# A minibinder's interface with the UPF0435 protein F7732_14790

The target is the UPF0435 protein F7732_14790 from Bacillaceae, or possibly one domain of it.

Target sequence: MNLSEKSTENVEYMIEKIKDKLKVLNMGAIKPSHFDEEMYEELRYLYDHIMKKDSFSPNEMQALAEELGNLRKV

Starting minibinder, 74 residues long: SINAVWTQLVLDFLKFDYIKDELARAKRALATGVYEPGDTEAGLIAIVAESKAALRDLSKDITILEKELHRLEN

In silico complex, binder last:
């Protein structure tokens, strides 16, 4: 997947991979349709950060939840 | 707000998965006698009890938040 190209498909890909990494694939509250291309670079940065880590502390979990919430389309 | 409820729901799911894994680890350690550094039998027993209670509380909170989120989005 070439994530340097802004697209709806890449947004959906990144959201699904984040859900998989965080082990929340079955969580209905996180839907790819909640995100669009408006904050693509911010989402890409968060995605890269999440994929590099092996584990998340409680403080990191809170920050991730808040950052994902901030990236939802208005 | 919808984003605040959404963010808390995501956080609860992340916590749930983390605690579920810790419960499984503690139960396995007690069953096998194979301890990680810093484990004690008393500590593992406490982890099991505390984890079970936390998962019950999180499950209830997730249910409440899912209903609230559905109401706010519809």
């Amino acid at each position: 997947m070439n994530l340097s190209e802004k697209s709806t498909e890449n947004v959906e890909y990144m959201i699904e991979k984040i859900k998989d990494k965080l082990k929340v694939l079955n969580m209905g509250a996180i839907k790819p349709s909640h995100f669009d291309e408006e904050m693509y670079e911010e989402l890409r940065y968060l995605y890269d950060h999440i994929m590099k880590k092996d584990s998340f502390s409680p403080n990191e979990m809170q920050a991730l939840a808040e950052e994902l919430g901030n990236l939802r389309k208005v | 707000s919808i984003n605040a409820v959404w963010t808390q729901l995501v956080l609860d799911f992340l916590k749930f998965d983390y605690i579920k894994d810790e419960l499984a680890r503690a139960k396995r350690a007690l069953a096998t006698g194979v301890y990680e550094p810093g484990d004690t039998e008393a500590g593992l027993i406490a982890i099991v009890a505390e984890s079970k209670a936390a998962l019950r509380d999180l499950s209830k909170d997730i249910t409440i938040l899912e209903k609230e989120l559905h109401r706010l989005e519809n």

The site on the target combines helix and loop. One side includes Leu22 and a loop bearing Lys23, Val24, Met27, Ala29 and Ile30. The other is a helical stretch presenting Pro58, Met61, Gln62, Ala65, Glu66, Leu68 and Gly69, with Arg72 just beyond. The binder lays its first helix against this surface.

Every structure and outcome here comes from computation, and none from an experiment. Each mutant is compared with the parent sequence, meaning the best design at that point.

## The front of the first helix and the scaffold behind it

W6Y/F13I changes two aromatic residues of the binder. Trp6 hydrogen-bonds to the backbone of target Ala29 and nestles among Ala29, Ile30, Phe35, Leu68, Gly69 and Arg72, while Phe13 rests on target Met27. The pair is predicted to be harmful and is dropped. The mutant cannot be placed reliably on the target, so its contacts are unknown. Tyrosine may be too small to bridge loop and helix as tryptophan does, but the effects of the two swaps cannot be separated.

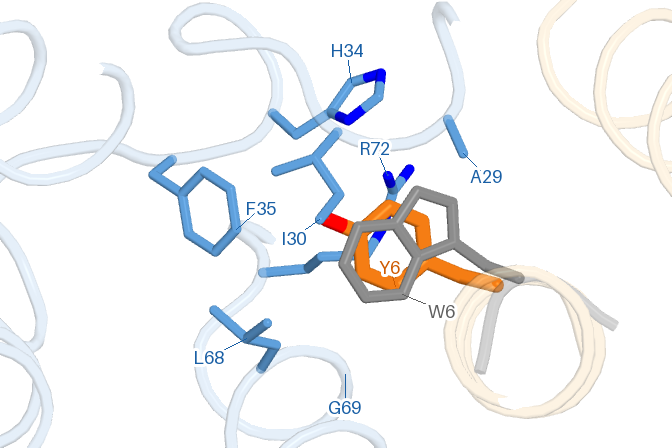
W6Y beside target Ala29, Ile30, Phe35, Leu68 and Arg72, with the old side chain in gray, the new one in orange and target residues in blue. Throughout, dashed lines are the polar contacts of just the one model drawn; some don't hold up in repeat predictions, and the text doesn't count them.

V34E/K52R alters the binder's Val34, in a loop, and Lys52, in the second helix, neither of which keeps any hold on the target. These swaps are predicted to be harmless but bring no gain, so the parent sequence stays. Glu34 and Arg52 form no lasting contact either, which probably explains the lack of effect.

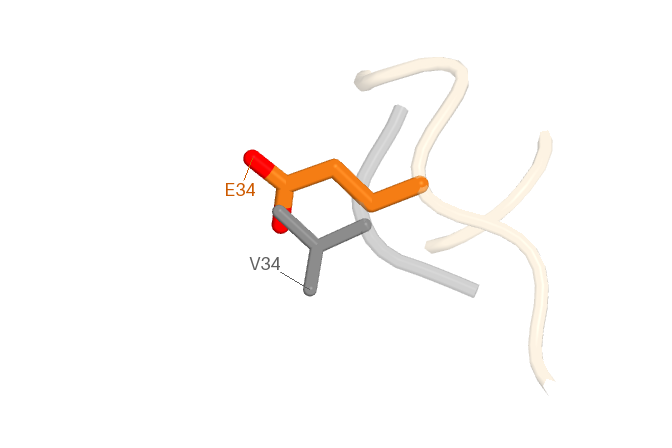
V34E on the binder, with no target residue near enough to draw.

N3W puts tryptophan in place of binder Asn3, which only grazes target Gly69 and Arg72. It is predicted to be very harmful and is discarded. No dependable bound arrangement emerges. One possibility is that the helices pass too closely near Gly69 to admit an indole ring, since a light contact need not mean spare room.

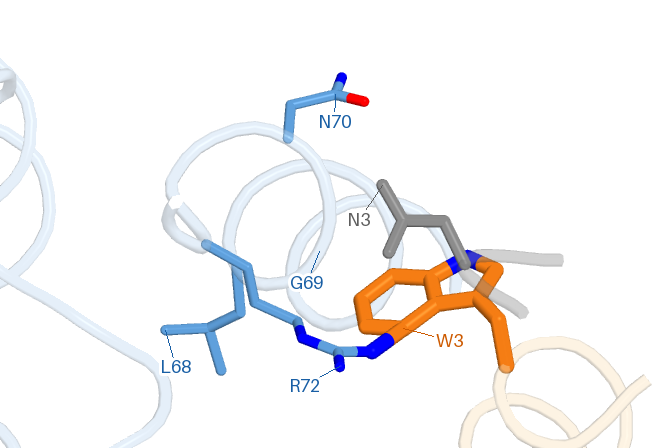
N3W near target Leu68, Gly69, Asn70 and Arg72.

## Along the Met27 loop

L9V shortens binder Leu9, which lies against target Met27 and Ala29. The swap is predicted to be harmful, and leucine stays. The modelled complex is too uncertain to show why. Valine has less reach and, being branched at the beta carbon, favors a helix less than leucine does; either could contribute.

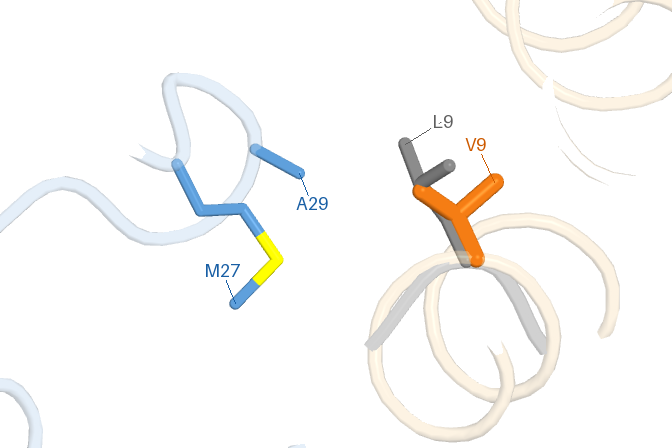
L9V opposite target Met27 and Ala29.

F13L/I19Y replaces binder Phe13, which touches target Met27, and Ile19, which has no stable partner on the target. This combination is predicted to be helpful and becomes the parent sequence. Leu13 keeps the Met27 contact, and Tyr19 brushes target Pro58. Elsewhere, binder Asn3 gains a hydrogen bond to the backbone of target Gly69, while binder Trp6 and Asp17 lose their packing against Ala29 and Lys23, respectively. The helix may be settling a little differently, though neither swap can be credited alone.

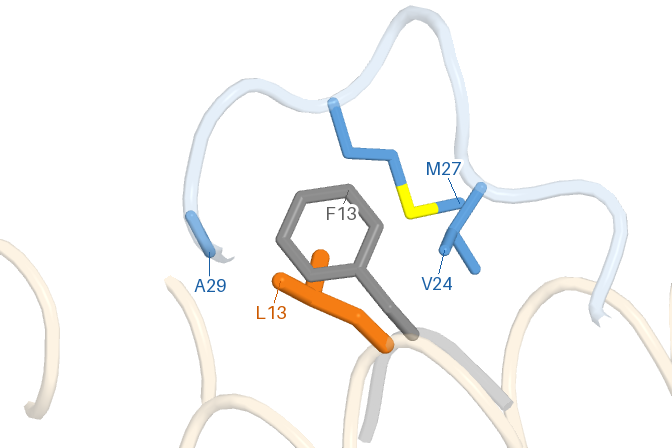
F13L with target Val24, Met27 and Ala29.

V10T/D21E adds a hydroxyl at binder Val10, which sits against target Ile30 and Ala65, and lengthens Asp21, which has no persistent target contact in this parent sequence. The mutant is predicted to be harmful and is set aside. Thr10 has the same neighbors as valine and Glu21 finds no partner, but the hydrogen bond from binder Asn3 to target Gly69 disappears. A polar group between nonpolar side chains is a plausible cost, although V10T is not tested alone.

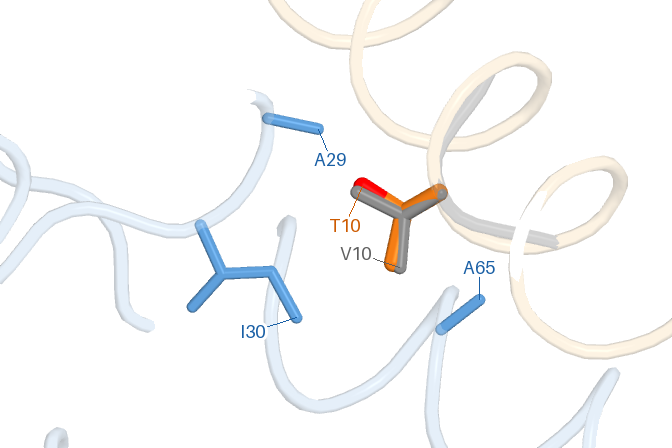
V10T among target Ala29, Ile30 and Ala65.

## Around Lys23, and the second helix

L14M/D17N changes binder Leu14, in contact with target Leu22 and Met61, and Asp17, which just reaches target Leu22 and Lys23. Together they are predicted to be harmless, leaving the design about level, and neither is kept. Met14 retains leucine's partners and adds target Leu64. Asn17 leans on Lys23 and hydrogen-bonds to its backbone. The contacts do not explain why these additions bring no benefit.

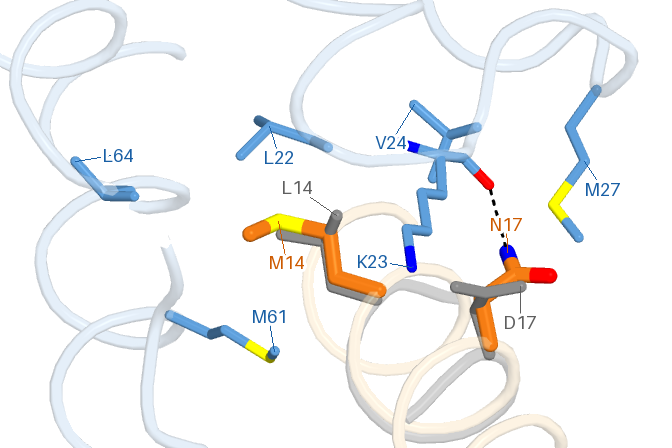
L14M/D17N with target Leu22, Lys23, Met61 and Leu64.

D17Q acts on binder Asp17 alone, again starting from its faint contact with target Leu22 and Lys23. Glutamine is predicted to be helpful and joins the parent sequence. Gln17 now lies against Lys23. Its longer, neutral side chain may fit better along the lysine's hydrocarbon stem, and glutamine generally suits a helix better than aspartate. A nearby lysine does not necessarily call for an acid.

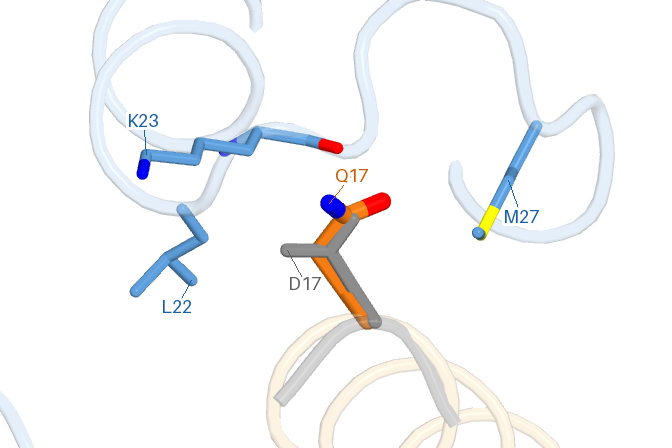
D17Q next to target Leu22, Lys23 and Met27.

E50R reverses the charge of Glu50, a residue of the binder's second helix that does not engage the target. The reversal is predicted to be harmless, with no real change, and is not carried forward. Arg50 also stays out of the interface, so the charge here probably matters little.

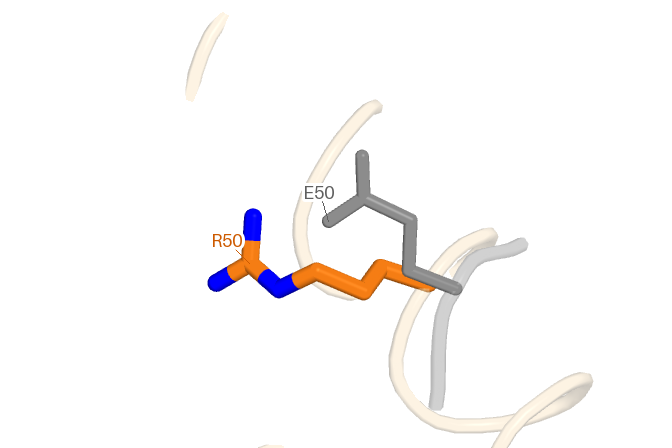
E50R on the binder, too far from the target for any of its residues to appear.

## Facing Pro58, Met61 and Gln62

Y18I removes the ring of binder Tyr18, which covers target Pro58 and Met61. This swap is predicted to be strongly harmful, so tyrosine remains. Ile18 still meets Met61 but no longer reaches Pro58, and a new contact between binder Leu14 and target Val24 does not make up for it. The length and broad face of tyrosine seem to suit this end of the site, as aromatic rings often stack well on proline.

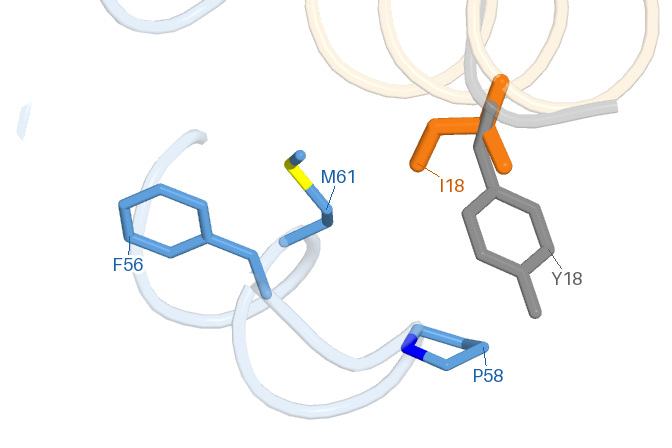
Y18I beside target Phe56, Pro58 and Met61.

L11N puts a smaller, polar residue at binder Leu11, which presses against target Met61 and Gln62. The mutant is predicted to be helpful and takes over as the parent sequence. Asn11 keeps only the Gln62 contact. Binder Lys15 now meets Pro58 and hydrogen-bonds to Gln62, binder Leu14 reaches Val24, and binder Tyr18 lets go of Met61. Less bulk at position 11 may allow its neighbors to fit more closely.

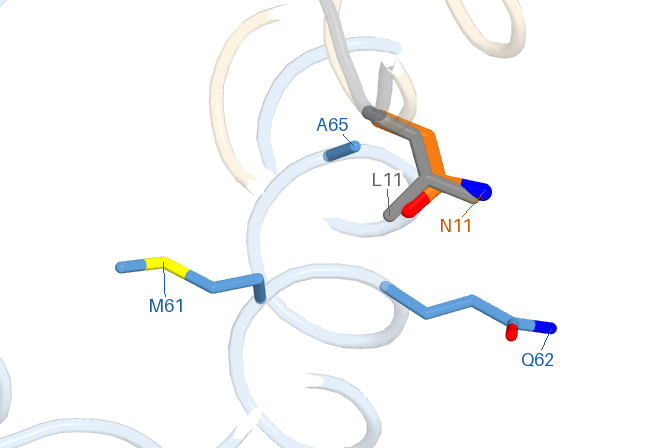
L11N facing target Met61, Gln62 and Ala65.

Y18H gives a smaller ring to binder Tyr18, whose partner is now target Pro58. Histidine is predicted to be harmful and is not retained. His18 still touches Pro58, but binder Lys15 loses its hydrogen bond to target Gln62. Touching the proline is apparently not enough; the larger tyrosine may also help position this part of the helix.

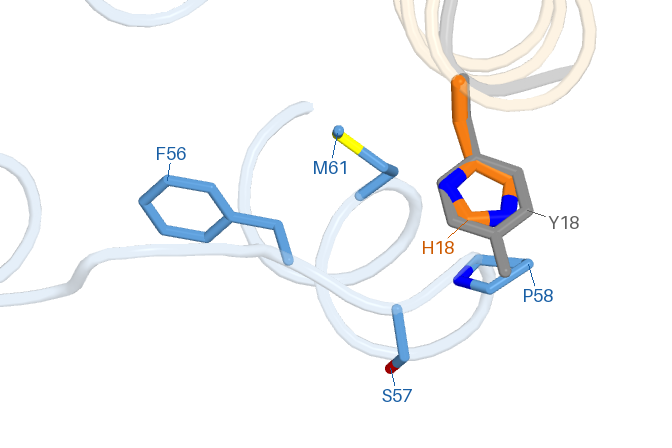
Y18H with target Phe56, Ser57, Pro58 and Met61.

## Across the contact face of the first helix

L13Y/L14I changes neighboring binder leucines: Leu13 rests on target Met27, and Leu14 on target Leu22, Val24 and Met61. The pair is predicted to be severely harmful, and both leucines stay. There is no trustworthy model of the bound mutant to inspect. Beta-branched isoleucine may fit poorly in a space that accepts leucine or methionine, but tyrosine at position 13 could also be responsible.

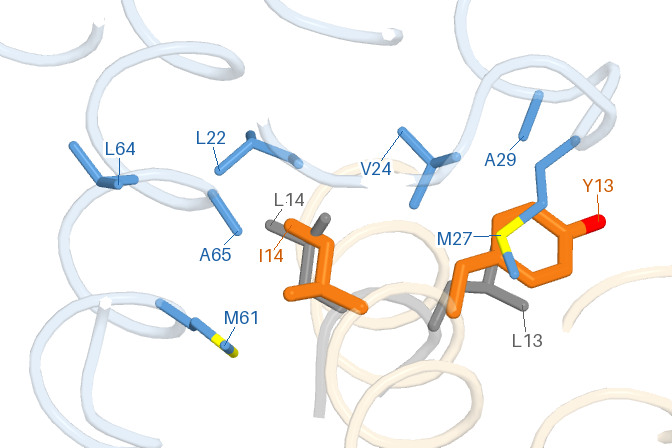
L13Y/L14I among target Leu22, Val24, Met27 and Met61.

T7Y enlarges binder Thr7, which sits on target Ala65 and Glu66. It is predicted to be very harmful and goes no further. Tyr7 keeps those partners, adds target Gly69 and hydrogen-bonds to Asn70, while binder Leu14 picks up Ala65. However, binder Asn3 loses its hydrogen bond to Gly69, and binder Trp6 comes away from target Ile30 and His34. The large ring probably makes its own contacts at the price of displacing the front of the helix.

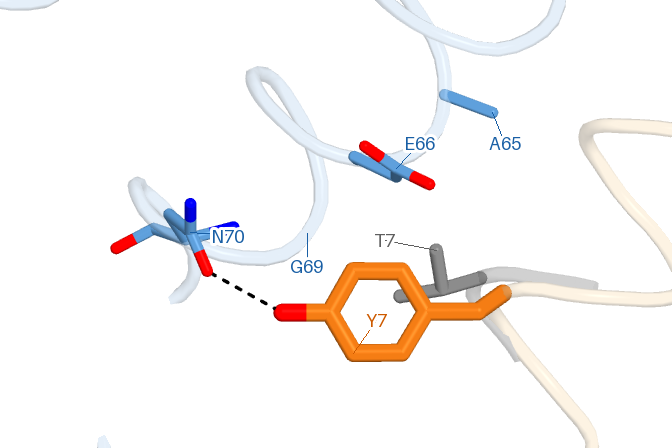
T7Y against target Ala65, Glu66, Gly69 and Asn70.

L13V/Q17E trims binder Leu13, on target Met27, and puts a charge on Gln17, which lies along target Lys23. The result is predicted to be harmless, roughly a tie, and the parent sequence is unchanged. Val13 holds on to Met27, which binder Leu9 and Val10 now also touch. Glu17 only skims Lys23, and binder Trp6 loses target His34. Gains around Met27 may offset the losses, or both swaps may simply matter little.

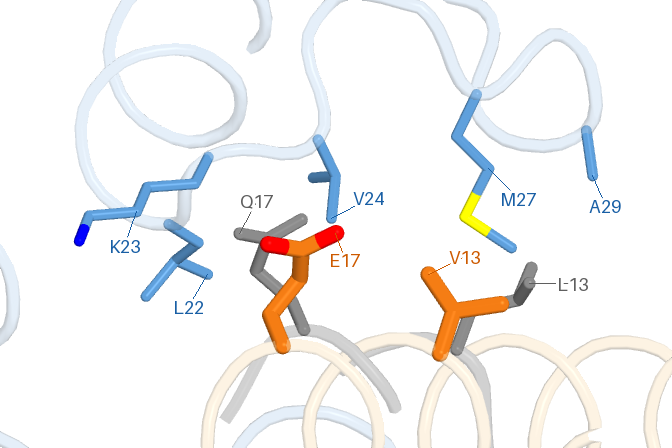
L13V/Q17E near target Lys23, Val24 and Met27.

N11A/D21E shrinks binder Asn11, which touches target Gln62, and extends Asp21, which in this parent sequence forms a salt bridge with target Lys23. The pair is predicted to be helpful, and both swaps are kept. Ala11 still touches Gln62, and Glu21 preserves the salt bridge. Binder Gln8 gains a hydrogen bond to Gln62 and binder Lys15 settles against the same residue, while binder Trp6 loses target Phe35. Extra room around Gln62 would agree with the L11N result. D21E also appears in the harmful V10T/D21E mutant, but never alone, so its share is unresolved.

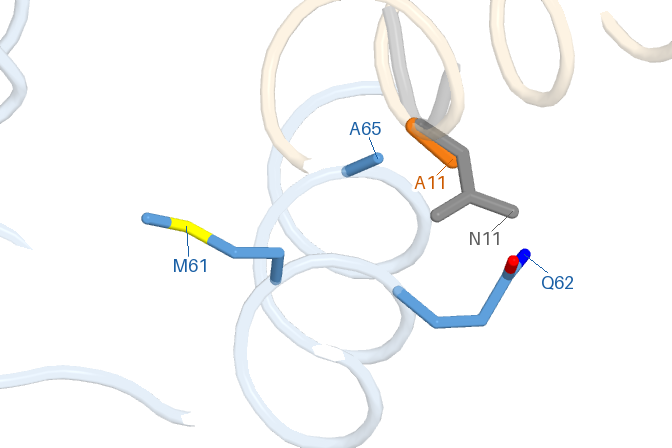
N11A opposite target Met61, Gln62 and Ala65.

## The whole interface

The best design overall is this N11A/D21E mutant, which differs from the start by L11A/F13L/D17Q/I19Y/D21E. It is predicted to be far better than the starting binder, and its interface is modelled with confidence.

Final sequence: SINAVWTQLVADLLKFQYYKEELARAKRALATGVYEPGDTEAGLIAIVAESKAALRDLSKDITILEKELHRLEN

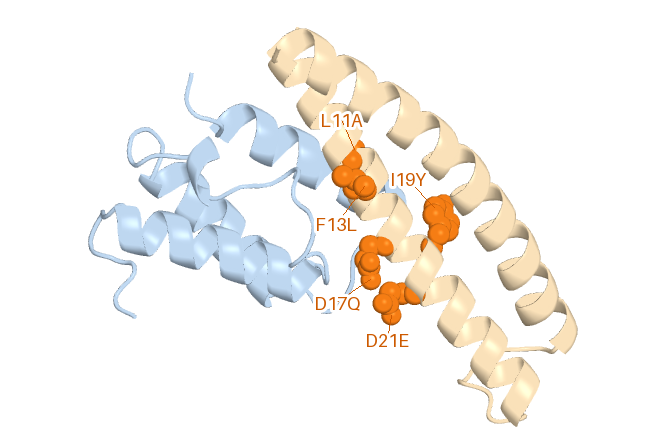
The final complex, with the target in pale blue, the binder in pale orange and the side chains that differ from the start as orange spheres.

The predictions favor a binder that presents a hydrophobic stripe along one helix. Tryptophan at position 6 spans target Ile30, His34, Leu68, Gly69 and Arg72 and hydrogen-bonds to the Ala29 backbone. Valine at 10 meets target Ile30 and Ala65, an aliphatic residue at 13 covers Met27, and leucine at 14 sits among Leu22, Val24, Met27 and Met61. These preferences rest on contacts and paired swaps. Single swaps support tyrosine at 18, against target Pro58, and leucine over valine at 9, although Leu9 has no steady contact in the final complex.

Beside that stripe, the predictions favor a small residue at binder position 11, with Gln8 and Lys15 hydrogen-bonding to target Gln62. They also favor glutamine over aspartate at 17, alongside target Lys23, while an acidic residue at 21 supplies the salt bridge. The swaps tried at binder positions 34, 50 and 52 make little difference.

The clearest things to avoid are large aromatics at binder positions 3 and 7 and smaller replacements for Tyr18. The combinations W6Y/F13I, V10T/D21E and especially L13Y/L14I are also disfavored. Across this site, the predictions appear to reward side chains that let the whole helix sit well, more than those that add contacts of their own.